Substitutions in a minibinder against a histidine kinase

The target was a histidine kinase, or possibly a single domain of it.

Target sequence: MMKVGDAMVKDIVTVDYRTPIREVCRIMGEKRIGSVLITREGKPYGIFTERDLVSKVLLEGNLDDEVGKYTSSPLITVSPDYSLREAAKIMADMKIKRLVVIENDEVIGIFTASDLAKAIAKAPLDF

Starting binder sequence: SLAVDLAFLRANRQAATAAIRYFVEFEEADSDETDNAMLKDLKAAIKSANKVLKLDLSDDQREELEIFKKGSEVAVARIEEQKRRR

A model of the two together, with the target as the first chain:
Amino acid sequence: MMKVGDAMVKDIVTVDYRTPIREVCRIMGEKRIGSVLITREGKPYGIFTERDLVSKVLLEGNLDDEVGKYTSSPLITVSPDYSLREAAKIMADMKIKRLVVIENDEVIGIFTASDLAKAIAKAPLDF
Amino acid sequence: SLAVDLAFLRANRQAATAAIRYFVEFEEADSDETDNAMLKDLKAAIKSANKVLKLDLSDDQREELEIFKKGSEVAVARIEEQKRRR
């Protein structure tokens, strides 16, 4: 049975919520990543993605705004032991596409609806 | 280009949305209505992926979109088999 921990993105890059979007974009480009975890006072605050850049910043903002202004909130957390179906139900019920994965009070990954889509290609056929 | 990047992101979003419904509904699906709703989303994602794959995507974008498309195709095949047995 495939679990969130098996399909999640483990390389988490974090930025402070006051970081300008211009700097966040440079980091994402340099590290070739599609999202960053946003912290406020050292605690998880939100997630900023390439989709947020396109759909929010380009339409109504500018690159000098603080990234925390454009976060996809709320953050919902799960353990790596959640099944993909349980994660999908949370995403559907809460109308969110991202979950923060926590183990032993530590963020260990991010799991997204895109990860669900990719996991179907890897899932065992169950006919 | 920006237009290509936006098309790529939209296609990915369609696949991701279809995947959420598939994981929520497939194991307990017991009606043509439920099956058809999943199929509609997945087939739309496949069509969108096919259109975008014709664009000048980067190698990484192309590889990623092919994976999304394959996942949608696998899900369609499983749903259609389930429908036939019903």
């Amino acid at each position: 049975m495939m679990k969130v921990g098996d399909a999640m993105v483990k390389d988490i890059v974090t930025v402070d919520y006051r970081t300008p979007i211009r700097e966040v974009c440079r980091i994402m480009g340099e590290k070739r990543i599609g999202s960053v975890l946003i912290t406020r006072e050292g605690k998880p605050y939100g997630i900023f993605t390439e989709r947020d850049l396109v759909s929010k910043v380009l339409l109504e903002g500018n690159l000098d705004d603080e990234v925390g202004k454009y976060t996809s909130s709320p953050l919902i957390t799960v353990s790596p032991d959640y099944s993909l179906r349980e994660a999908a139900k949370i995403m559907a019920d809460m109308k969110i596409k991202r979950l923060v994965v926590i183990e032993n009070d530590e963020v260990i990954g991010i799991f997204t609806a895109s990860d669900l889509a990719k996991a179907i290609a890897k899932a065992p056929l169950d006919f | 280009s920006l237009a290509v990047d936006l098309a790529f992101l939209r296609a990915n979003r369609q696949a991701a949305t279809a995947a959420i419904r598939y994981f929520v509904e497939f194991e307990e699906a017991d009606s043509d209505e439920t099956d058809n709703a999943m199929l509609k989303d997945l087939k739309a994602a496949i069509k969108s992926a096919n259109k975008v794959l014709k664009l000048d995507l980067s190698d990484d974008q192309r590889e990623e979109l092919e994976i999304f498309k394959k996942g949608s195709e696998v899900a369609v095949a499983r749903i259609e088999e389930q429908k036939r047995r019903r």

Every structure and effect described here was predicted by a structural model, and none was verified by measurement.

The T17D variant was a predicted improvement on the starting design. In the binder's first helix, T17 had formed a hydrogen bond with the target's K97, and D17 formed a salt bridge instead. A negative carboxylate probably suited the positive lysine better than a neutral hydroxyl had. This variant became the running best.

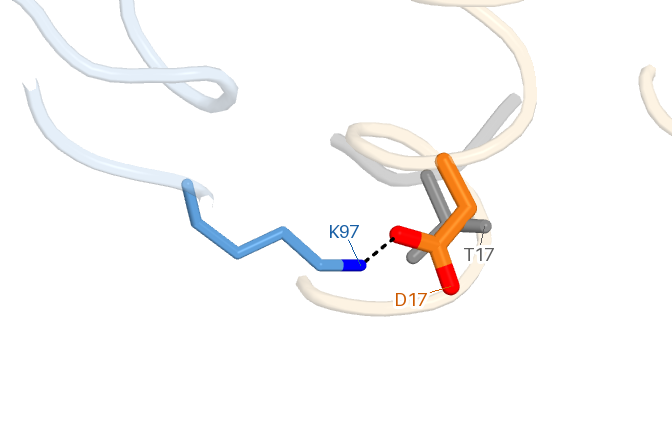
T17D beside the target's K97, with the old side chain in gray, the new one in orange and target residues in blue. Dashes in these pictures mark polar contacts in a single prediction; only those that persist from model to model count as bonds in the text.

According to the model, A16W likely diminished binding severely. The small A16, also in the first helix, had rested against the target's A113, whereas with tryptophan no reliable bound arrangement emerged. The large ring probably could not fit where the proteins came so close. Alanine was retained.

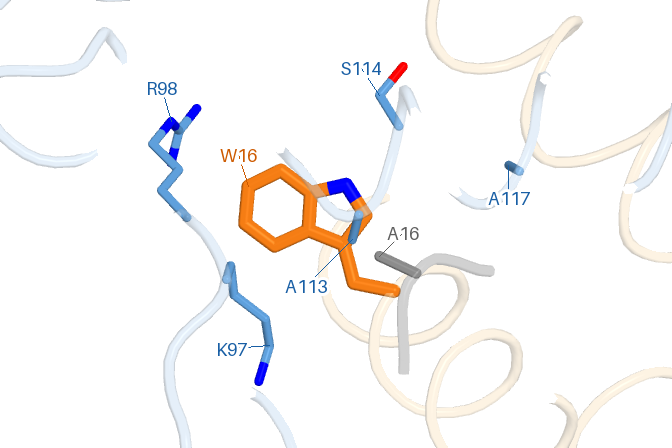
A16W with the target's K97, R98, A113, S114 and A117.

In the model, A75W appeared to leave the binder no better or worse at binding. In the third helix, A75 had touched the target's I120. Tryptophan also reached A121 and P124 and hydrogen-bonded to the P124 backbone. However, the binder shifted, and its D17 lost the salt bridge to the target's K97. Gains and losses may have cancelled, and the substitution was not kept.

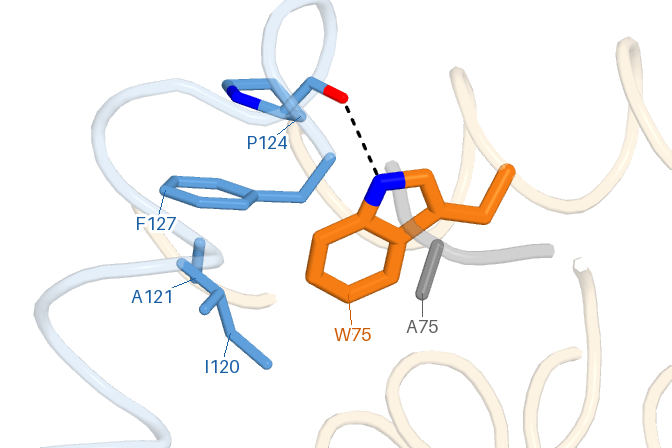
A75W with the target's I120, A121, P124 and F127.

Predicted affinity for the A19D variant fell sharply. In the first helix, A19 had nestled against the target's L116 and A117. Aspartate met I120 instead, and the binder moved, pulling its A16 and I20 away from the target's A113. A charge was probably costly on this nonpolar surface, where little could replace the water it shed. The running best stood.

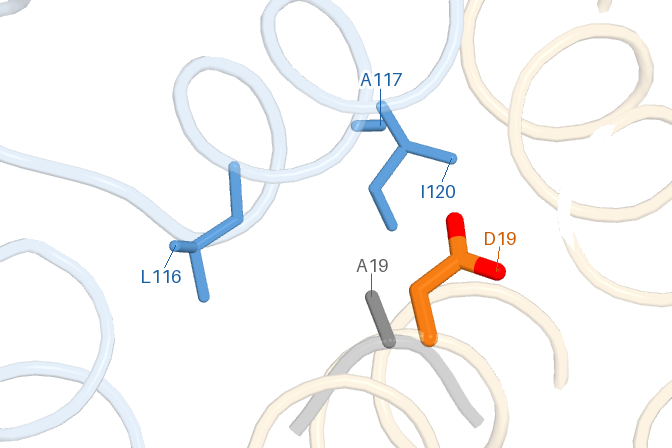
A19D with the target's L116, A117 and I120.

Together, L9I and A16F were a major predicted setback. In the first helix, L9 had grazed the target's V54 and A16 had met A113, but the variant could not be placed on the target with confidence. Crowding at position 16 would agree with the tryptophan result, although the effect of L9I could not be separated. Both were discarded.

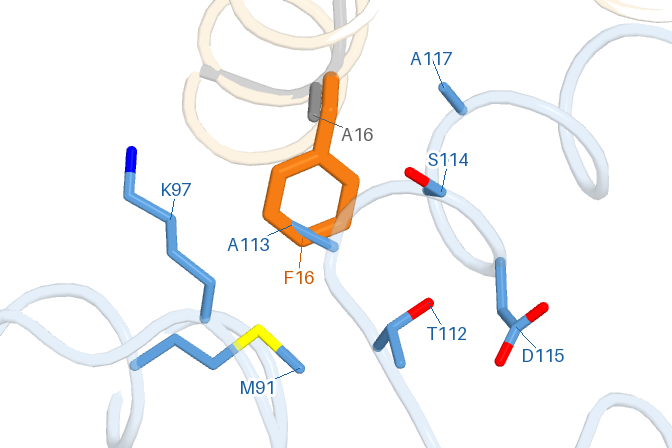
A16F, with the variant laid onto the earlier design's pose, among target residues including M91, K97, A113, S114 and A117.

The variant combining A15I and A16I was a large predicted regression from the running best. These first-helix neighbors had lain by the target, A15 just brushing A117 and A16 touching A113. Again the model found no dependable arrangement. The branched isoleucines may have been too bulky, though neither was tested alone, and neither was kept.

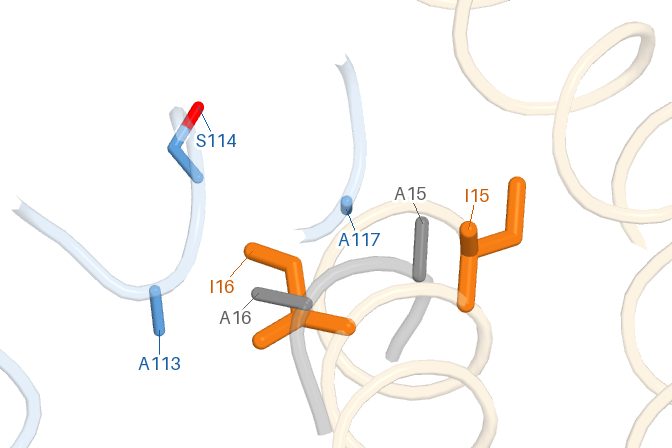
A15I and A16I with the target's A113, S114 and A117.

By the model's account, A16L likely weakened binding greatly. Leucine kept alanine's contact with the target's A113 and added S114, but the binder's A19 lost L116 and its E64 lost the salt bridge to K118. Like the other enlargements at position 16, it suggested that there was little room to spare. Alanine stayed.

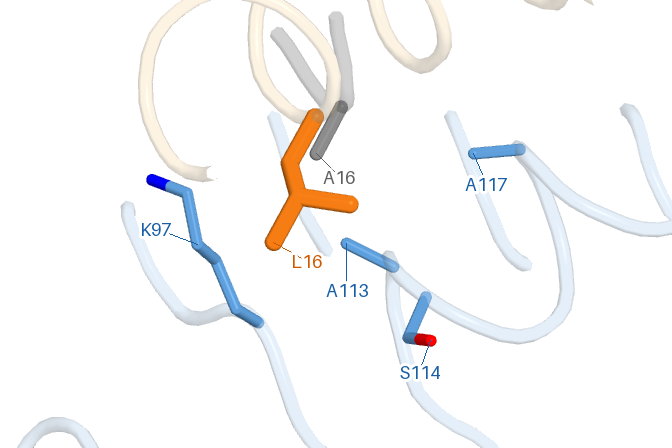
A16L with the target's K97, A113, S114 and A117.

N12K and A37S together appeared to leave the modelled binder better at binding. In the first helix, N12 had lacked a stable partner, whereas K12 formed a salt bridge with the target's E50. Position 37, in the second helix, had no lasting target contact before or after. The charge pair was a plausible contributor, but this variant could not assign the credit. Both substitutions joined the running best.

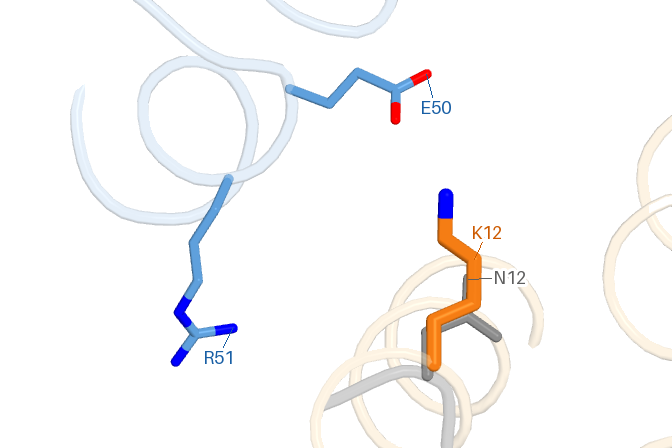
N12K with the target's E50 and R51.

For the A19V variant, predicted affinity went up. Valine kept alanine's contacts with the target's L116 and A117, and the binder's I67 now reached A117 too, although its E64 lost the salt bridge to K118. A slightly larger nonpolar side chain probably filled this patch better, without the cost of aspartate's charge. Valine was carried forward.

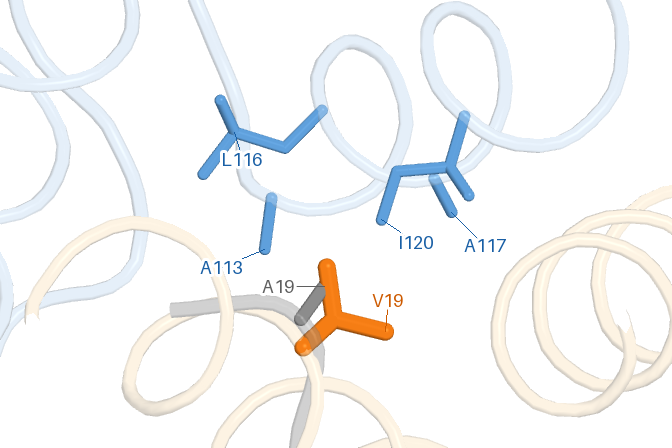
A19V with the target's A113, L116, A117 and I120.

V19N amounted to a predicted setback. Asparagine gave up valine's contacts with the target's L116 and A117 and touched I120, much as aspartate had. Even an uncharged polar group therefore seemed a poor match for this hydrophobic patch. Valine remained in the running best.

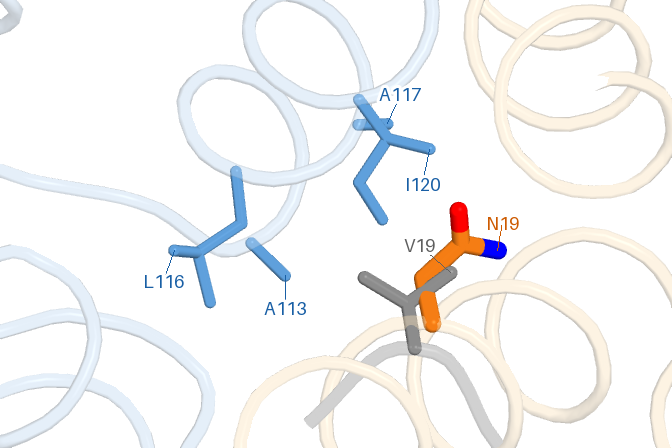
V19N with the target's A113, L116, A117 and I120.

The pairing of F68L and E81N, both in the third helix, was a predicted regression from the running best. F68 had covered the target's A113, S114 and A117, which leucine only skimmed. E81 had lain against the target's F127, while asparagine found no regular partner. Both shorter side chains lost contact, so either or both could have been responsible. Neither was adopted.

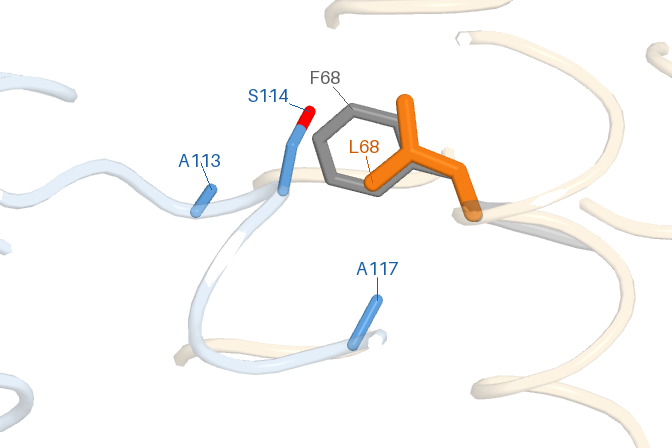
F68L with the target's A113, S114 and A117.

The model indicated that A75R likely reduced binding substantially. Alanine had been in light contact with the target's I120. Arginine leaned on I120 and hydrogen-bonded to the backbones of I120 and A123, but the binder shifted, and its L6 and L9 left the target's V54. Since tryptophan had been tolerated, size alone seemed an unlikely explanation, and the new bonds may have favored a poorer overall placement. The substitution was dropped.

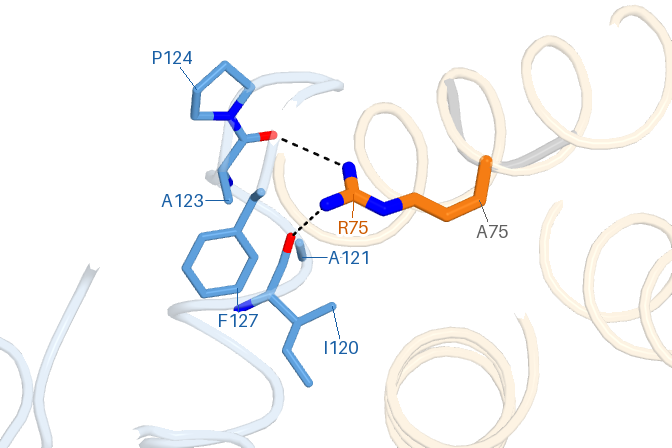
A75R, with the old binder laid onto the new pose, beside the target's I120, A121, A123, P124 and F127.

With F23E, the binder appeared better at binding in the model. In the first helix, F23 had touched the target's L84, A88, L116 and I120. Glutamate kept all but I120 and added the target's R85, while the binder's V19 lost L116 and A117. The nearby positive arginine may have favored an acid, but no salt bridge was seen, and the contacts did not fully explain the gain. This variant became the running best.

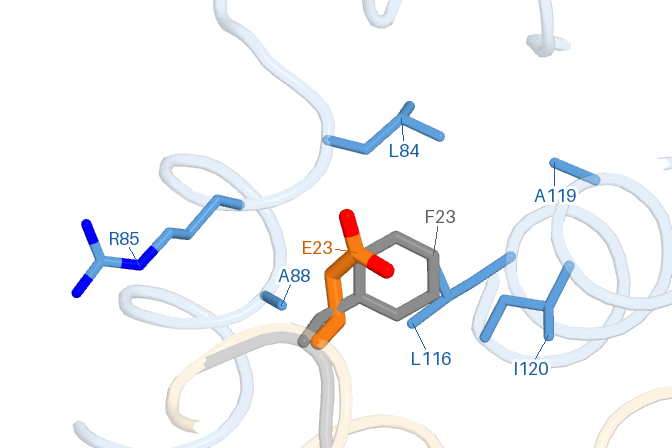
F23E with the target's L84, R85, A88, L116, A119 and I120.

Predicted affinity for the V24N variant stayed about the same. Like valine, asparagine sat against the target's A88 and K89, although a backbone hydrogen bond to the target's R85 disappeared. This first-helix position seemed to tolerate a polar side chain of similar size. Valine was left in place.

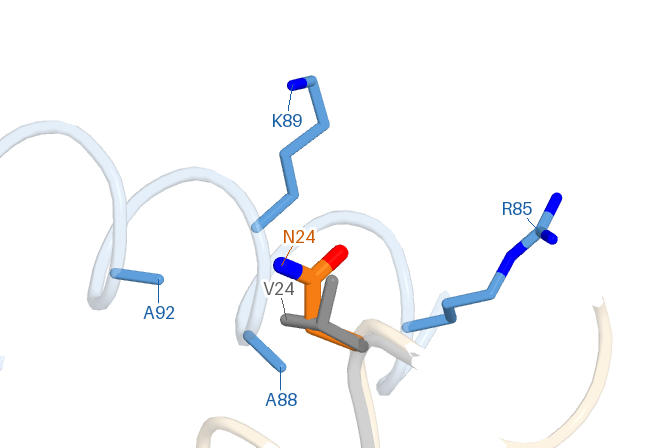
V24N with the target's R85, A88, K89 and A92.

K12E was a neutral change in the prediction. Lysine had paired with the target's E50 but also sat near the positive R98, whereas glutamate made no persistent contact. Losing an attraction and a repulsion together may have balanced out. The result cast doubt on how much that salt bridge had contributed to the earlier gain from N12K and A37S. Lysine stayed.

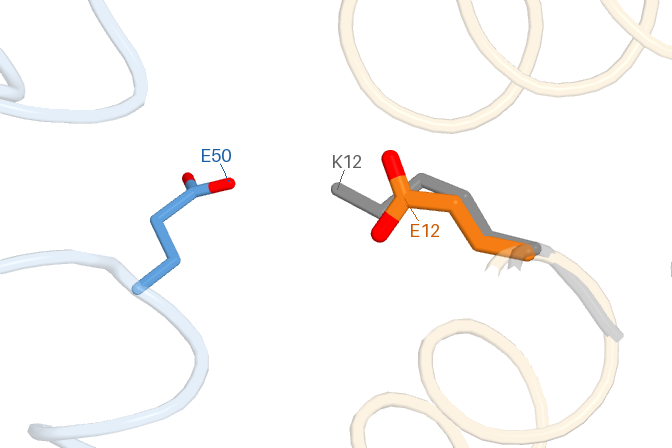
K12E with the target's E50.

Against the target, the binder substitution R85M showed essentially no predicted change from the running best. Near the end of the third helix, neither arginine nor methionine held a stable target contact, which probably explained the indifference. It was not kept.

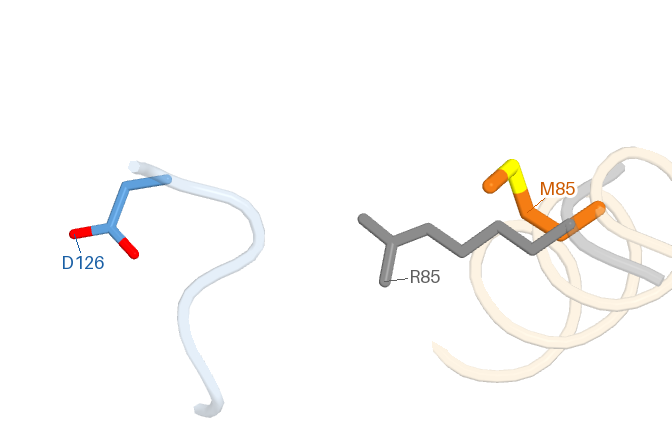
The binder's R85M with the target's D126.

The best design overall carried N12K, T17D, A19V, F23E and A37S. It was predicted to bind far better than the starting design, with a confidently modelled interface.

Final binder sequence: SLAVDLAFLRAKRQAADAVIRYEVEFEEADSDETDNSMLKDLKAAIKSANKVLKLDLSDDQREELEIFKKGSEVAVARIEEQKRRR

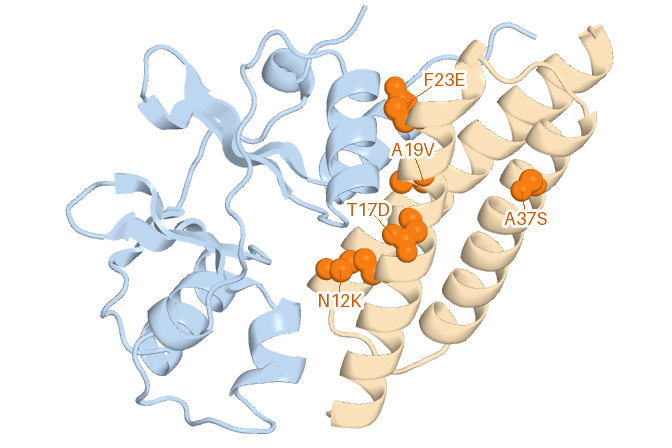
The whole final complex, with the target in pale blue, the binder in pale orange and side chains that differ from the start as orange spheres.

The predictions favored a binder that engaged this target through its first and third helices. In the first, they favored aspartate at 17 for the target's K97, a small alanine at 16, a compact nonpolar valine at 19, and glutamate at 23 beside the target's L84, R85 and A88. The binder's I20 lay against the target's M91 and A92, while I67, F68 and V74 lined the stretch from A113 to A121. Salt bridges joined the binder's E28 and D60 to the target's R85 and R32, respectively. None of these supporting residues was varied alone, and positions 12, 24 and 85 tolerated the replacements tried against the running best.

The predictions argued against bulk at binder position 16, polar or charged groups at 19, arginine at 75, and shortening F68 and E81 together. Added contacts brought no predicted benefit when they came with a shift that broke others across the interface.